# Side-chain swaps in a minibinder for methyltransferase-like protein 4

A phenylalanine, set in a loop just past a helix, marks this site on methyltransferase-like protein 4 from Hymenoptera. An 83-residue minibinder met the site mainly through its second helix and third strand. Every structure and outcome here was computed, and none came from an experiment.

Target sequence: MSILLTHEDGFKEDLFNINSQYLRANQVRKIASEVSLKRDCKKSRKRKRINSPSSSSSIHRQQIQFVQQTLHNIITIAQENGFYTNSISIDYNKQARIASQQFYDDTSYDISEHFIGSNQSNTTIITKIGSNEYVIPENCTFYSYDIRDIHQKLELNCQFDFILMDPPWWNKFIRRNKSFSYKMMHNDELCKIPINNLLSINGIIAIWCTNSAAHFNDIVNVMFPTWGIKFIAKWYWVKVTQSGHVVCDFNYNEGKQPYELLIFGVLCTNQISTIPDNKLLVSVPSAIHSHKPPIAEIIKPYLIEKPNCLEIFARYLLPGWTSWGLEILKFQQLSLYNFQEFSEKKHEIETT

Starting binder: MSREYRDAPPLSPDVQARLDAAVRAGDDDEILKLLFGALRTARDHAIARGLDNFRLRIRTEAKGRTFQILYVIPDNRLFIQDI

Computed backbone of the complex, before any changes:
């Protein structure tokens, strides 16, 4: 059983809900999506080429079929049990995209100084840094630095039981947008991150990956071997509307998919740690680009108690975690959250 | 802060027996239906008591499988895991 269902939550903390204007709540091309879910008869869609040279193309199609079939069963039962709305009369997906673009336009991340911050208290606080207010979870530490500086700033004796990474993959779209091009990294730079020194002997690493076979190959066949990591599991983050329909159609050719991947690895010497393979994370995403769903709660059963956790390329903070990123507070901005629930919790943070 | 989930009441013996049989048969559709039914029962119980979250952990006799349901009611945030 491989289910994460969440409603109105692309990114949440215990005391705060993301403002619903950022959630996708849209009618996708309903007829096509519903037909695709209902009619995913894999036998009639399988065509095996004699002498096909592309095994990755066949694996890609098998992956899509698995996700689509598994999703259909989950969504059907979840809808029967009232976990999704039956209809949406207004296309909020366009409004969510407009709001997310406005967020990026209005809240240009203006923290240029490198710094280390923390909240060592047991309560979430609001603090002002520069021109913006930020939500800082309890018991967290954060490094606003380029990851290339990690050897100089992080103690080598600090090992983590869980490392989460969302690599800033180089691509043409981001290169055309000057606000993002500064942060892109190539594989050889990513390989220099000292994961083998940072990961505890029984630790688990998880890497967000696009549905690109090239990015998957880069993680599993280049980065993992360089770090002394073996691949152990792959999860699928499937993006649905508040009605339980995929945000775009499954594409059996090249193109956009309604899902992304989460790739798990462990040190090659690790004989103990396990992650179940082929799980689906099904959620209503925010329209905010690169805003990943929170996974802290769903990963806990596979970790030791009170794990030491690190996020690399972090753009939001988690209670009790260490986080590293050039835009470390980008998604901690108060404007992303339900303002009224938050105003009752103001405390000072420690900054060094 | 770590969210501290409150334990939901255990399944009724009848529901537990049906879940054990479904696990033994490898009937994933019936397993999922029974887990969603258990979720609704636990949610109704939590709401009646003014609670805002719960954990339901169900161990099966068949194949030693354990299911965990975590639910945050105000957020409609649901986790169903085979752990």

Each design was built from, and compared with, the best so far: the incumbent. Swaps always refer to binder residues.

## 1. R3K, I31L and R77Y

The binder's loop residue Arg3 formed a salt bridge with target Asp14, Ile31 in the second helix touched target Met1, and Arg77 in the third strand grazed target Leu5, Thr6 and Lys12. Swapping all three gave a poorer predicted binder.

Leu31 kept the Met1 contact and Tyr77 lay against target Thr6 and His7, but Lys3 found no steady partner, and binder Asn76 lost its hydrogen bond to His7. The missing polar contacts may have mattered, though no swap could be blamed alone.

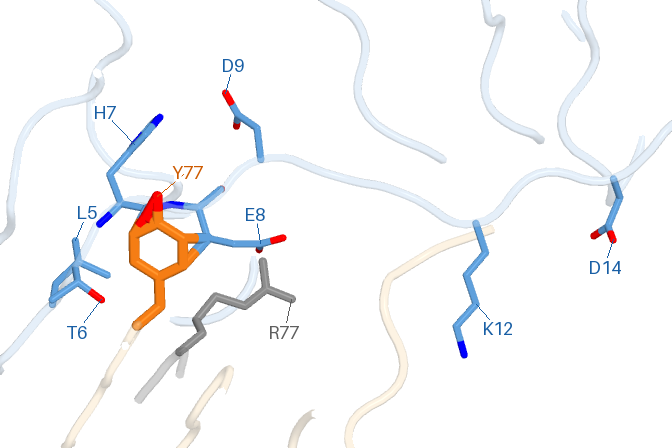
R77Y, with the old side chain gray, the new one orange, and target residues including Thr6, His7 and Lys12 blue. Throughout, dashed lines are the polar contacts of just the one model drawn; the discussion ignores those that don't recur across predictions.

## 2. N76M

Asn76, in the binder's third strand, rested against target His7 and hydrogen-bonded to it. Methionine was predicted to be neutral and was not kept. It retained the packing without the bond, suggesting that this bond contributed little.

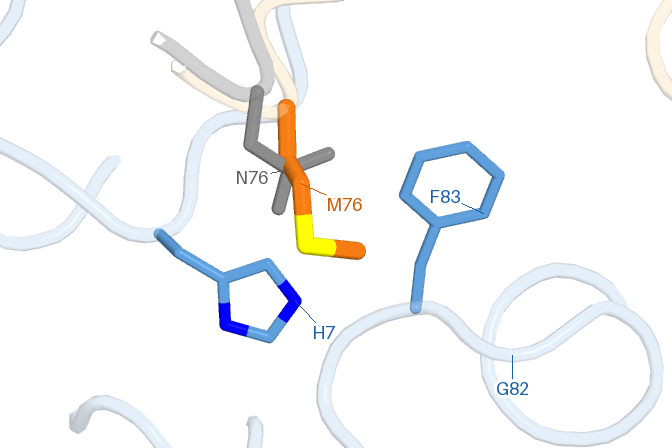
N76M beside target His7, Gly82 and Phe83.

## 3. F79L

Further along the strand, Phe79 contacted target Leu4, Glu297 and Ile298. With leucine, the design ranked about the same, and the incumbent stayed. Leu79 still reached Glu297 and Ile298 but not Leu4, so the aromatic ring appeared dispensable.

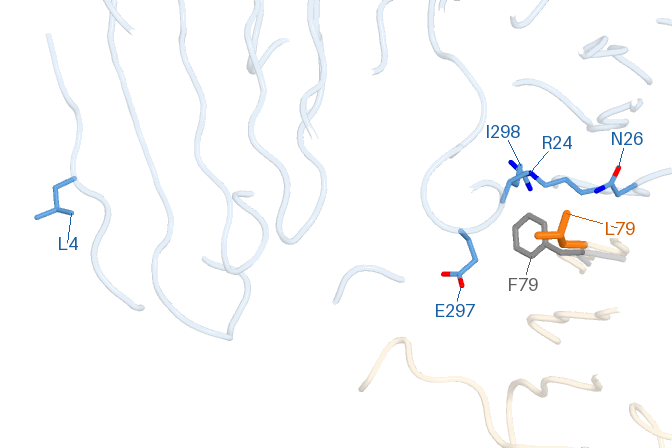
F79L with target Leu4, Glu297 and Ile298.

## 4. R77P

Binder Arg77 only brushed target Leu5, Thr6 and Lys12. The proline design was expected to be a far weaker binder, and it could not be placed confidently on the target.

Proline lacks a backbone amide hydrogen and fits poorly within strands. It may have distorted the stretch where binder Leu78 and Ile80 paired, backbone to backbone, with target Leu5 and Ile3.

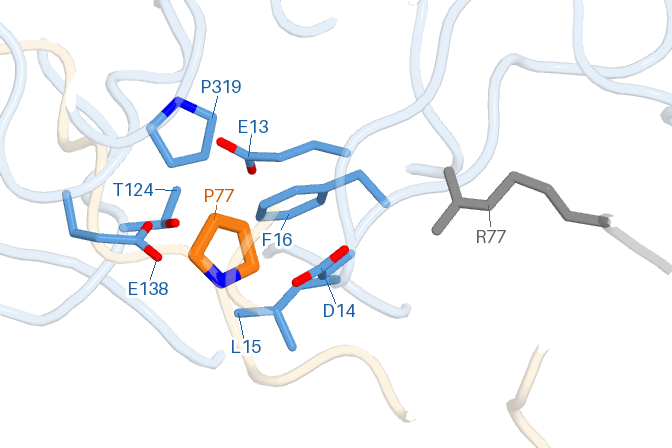
R77P laid onto the incumbent's pose, with target residues including Glu13, Asp14 and Leu15.

## 5. S2E

Ser2, in the binder's opening loop, made glancing contact with target Asp14, Glu138 and Lys300. Glutamate left the ranking essentially unchanged and was not adopted. It merely skimmed Lys300, and although some contacts shifted elsewhere, the new charge was probably too peripheral to matter.

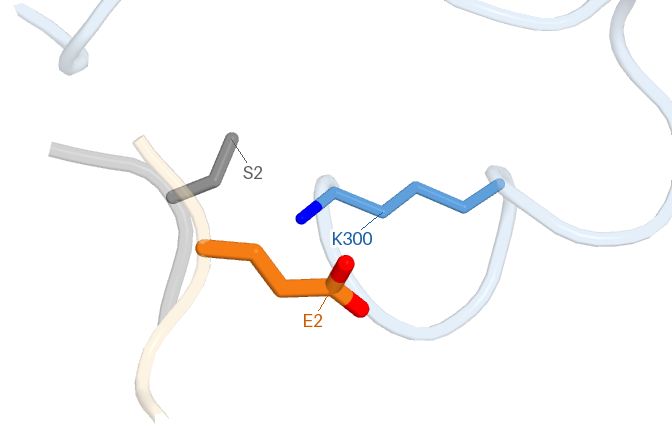
S2E near target Lys300.

## 6. L32I

From the second helix, binder Leu32 nestled against target Met1, Ile74 and Ile77. Its isomer was predicted to be deleterious. Ile32 held on to Met1 and Ile77 but lost Ile74, perhaps because branching closer to the backbone left less bulk at the far end of this hydrophobic patch.

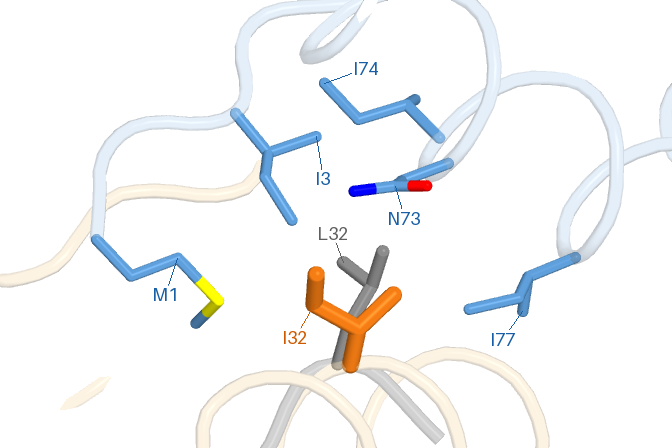
L32I among target Met1, Ile74 and Ile77.

## 7. L32M

The same leucine, with its contacts to target Met1, Ile74 and Ile77, became methionine. This design ranked worse than the incumbent.

Met32 picked up target Ile3 but also lost Ile74, while binder Asp29 gave up its hydrogen bond to target Asn73. Both replacements were hydrophobic and both missed Ile74, which pointed to leucine's shape as the useful feature.

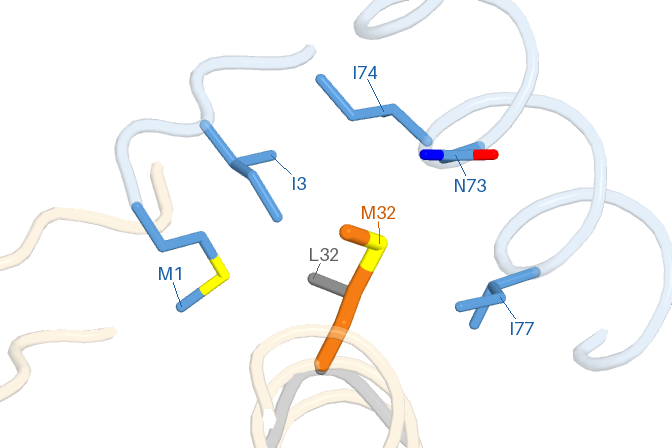
L32M with target Met1, Ile3, Ile74 and Ile77.

## 8. Q81R

Gln81, late in the binder's third strand, leaned on target Ile298 and hydrogen-bonded to its backbone. Arginine made a poorer predicted binder.

Arg81 bonded instead to the backbone of target Glu297 and touched Pro301. Packing changed elsewhere too, with binder Phe36 moving from target Leu5 to Leu4. The longer, charged side chain may have nudged the interface out of its preferred fit.

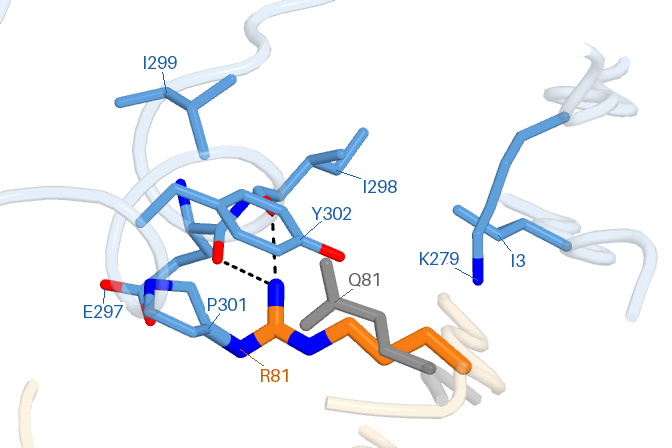
Q81R alongside target Glu297, Ile298 and Pro301.

## 9. I31Y, N76S and L78F

Binder Ile31 touched target Met1, and Asn76 bonded to target His7. Binder Leu78 paired with the backbone of target Leu5 while its side chain met Leu5 and Phe83, the loop phenylalanine. Together, the swaps were predicted to be strongly deleterious.

No reliable pose emerged, so contacts could not explain the result. Crowding by either new aromatic ring was plausible, but none of these swaps was tried alone.

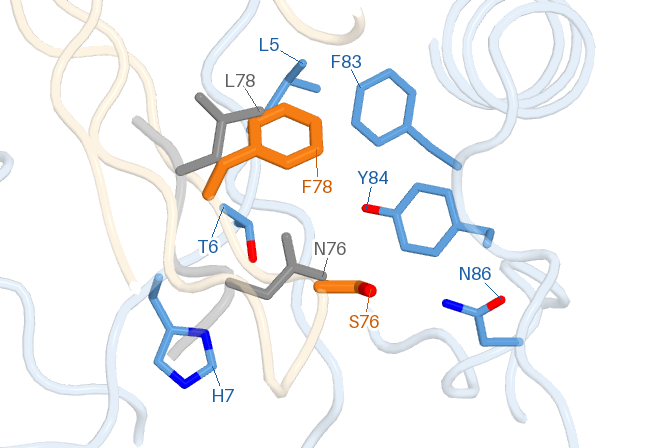
L78F and N76S with target Leu5, His7 and Phe83.

## 10. F79I

Binder Phe79, lying against target Leu4, Glu297 and Ile298, now became isoleucine. The design ranked better and became the incumbent.

Ile79 touched Glu297 and Ile298, just as leucine had. Nearby, binder Asp82 gained a backbone hydrogen bond to target Tyr302, and Gln81 shifted its packing from target Ile298 to Pro301. Since leucine had been neutral, smaller size was an unlikely explanation. Isoleucine's beta branching favors strands and may have settled this one.

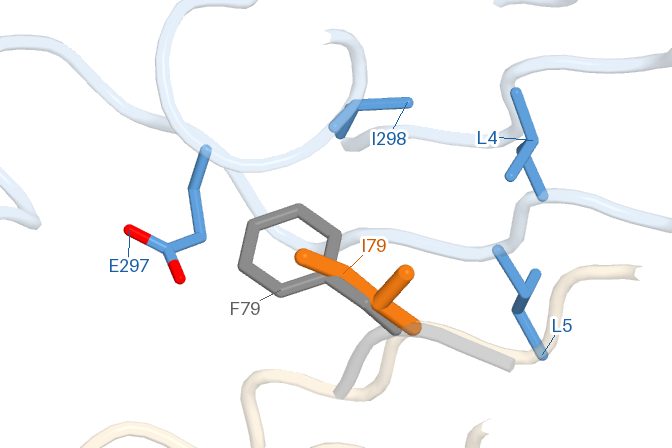
F79I with target Leu4, Leu5, Glu297 and Ile298.

## 11. D28E, R77Q and D82E

In the new incumbent, helix residue Asp28 grazed target Met1, and Arg77 hydrogen-bonded to the backbone of target Lys12. Binder Asp82 touched Met1 and made its backbone bond to target Tyr302. The combination was expected to be a stronger binder, and all three swaps were carried forward.

Both glutamates kept the contacts of the aspartates, while Gln77 had no steady partner. The contacts did not account for the gain, and no single swap could take the credit.

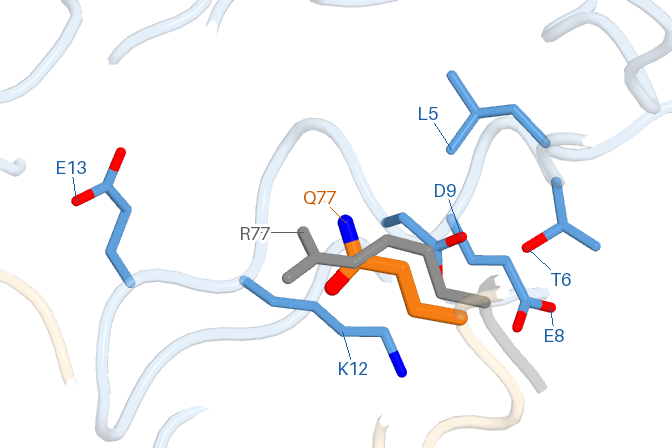
R77Q near target Leu5, Thr6 and Lys12.

## 12. L39W

Leu39, in the binder's second helix, sat against target Phe83. Tryptophan produced a far better predicted binder, which took over as incumbent.

Trp39 covered target Asn81 as well as Phe83. Binder Asn76 also came into contact with Phe83, while binder Tyr71 lost it. The broad indole ring probably buried more of this junction between helix and loop than leucine could.

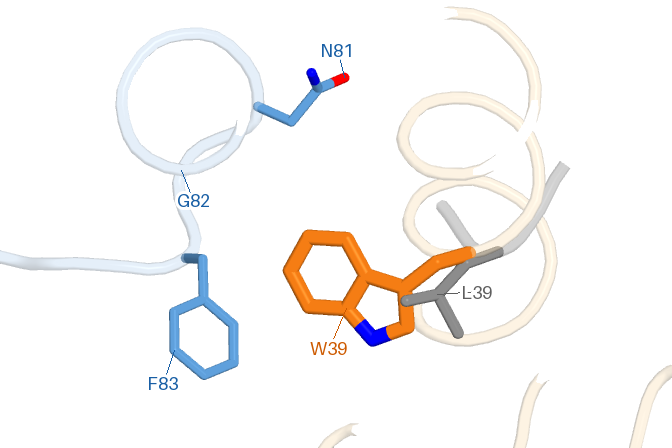
L39W beside target Asn81, Gly82 and Phe83.

## 13. W39R

Binder Trp39, spanning target Asn81 and Phe83, was exchanged for arginine. The swap was predicted to be deleterious, so tryptophan stayed.

Arg39 still touched Phe83 and hydrogen-bonded to the backbone of Asn81, but neither it nor binder Arg40 packed against Asn81. The added bond apparently did not make up for losing a large, flat ring.

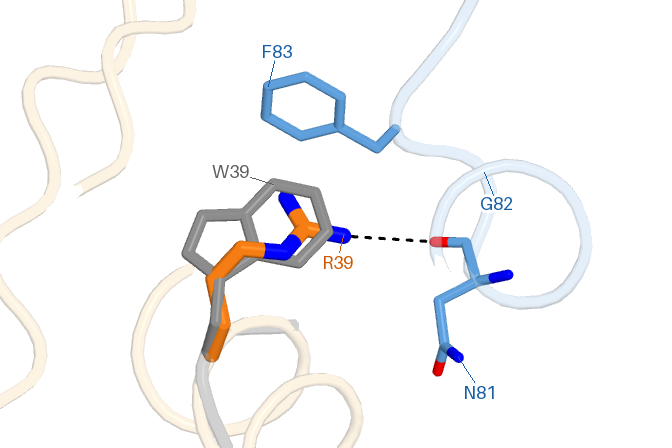
W39R beside target Asn81, Gly82 and Phe83.

## 14. I80V

In the incumbent's third strand, Ile80 made only light contact with target Ser2, Ile3 and Leu4. Valine ranked about level and was not kept.

Val80 paired with the backbone of Ile3, and binder Leu32 regained contact with target Met1. Both side chains are beta-branched, so they probably supported the strand similarly.

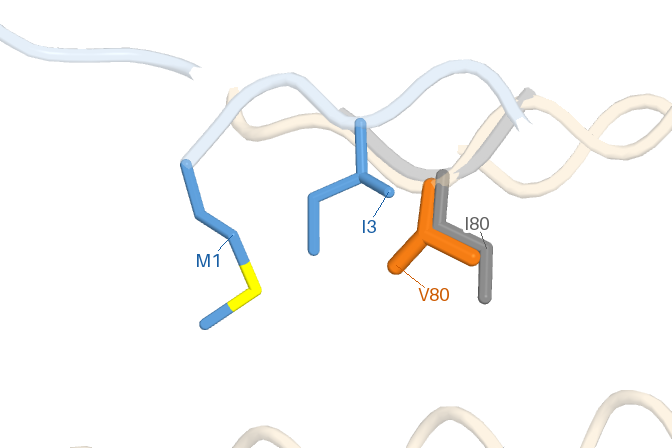
I80V with target Met1 and Ile3.

## What this target wants from a binder

Design 12 was the overall best. Carrying D28E, L39W, R77Q, F79I and D82E, it ranked far better than the start and had a confidently predicted interface.

Final binder: MSREYRDAPPLSPDVQARLDAAVRAGDEDEILKLLFGAWRTARDHAIARGLDNFRLRIRTEAKGRTFQILYVIPDNQLIIQEI

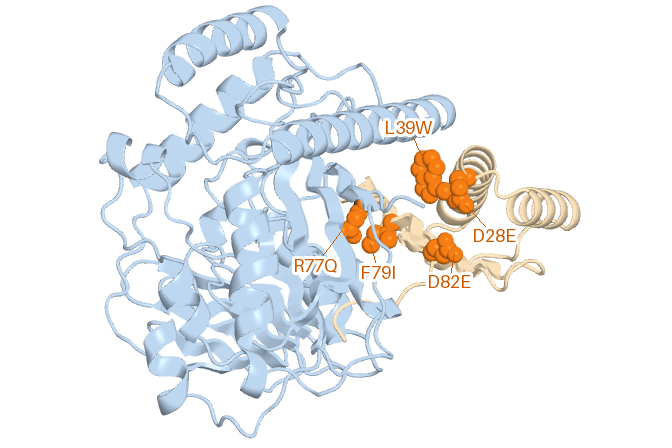
The final complex, with the target pale blue, the binder pale orange, and side chains that differ from the start as orange spheres.

On the binder's helix, the predictions favored tryptophan at position 39, over target Asn81 and Phe83, and leucine at 32, reaching target Ile74 and Ile77. Binder Lys33 and Phe36 added packing, while Asp29 and Arg40 hydrogen-bonded to target Asn73 and Asn81, although these positions were never varied.

On the strand, they favored isoleucine at 79, against target Glu297 and Ile298, and glutamine at 81, bonding to target Tyr302 and the backbone of Ile298. Binder Leu78 stayed against target Phe83, and positions 2, 76 and 80 each tolerated a swap.

The predictions argued against proline at 77, arginine at 39 or 81, and isoleucine or methionine at 32. Aromatic rings at 31 and 78 deserve caution, though they were seen only in combination.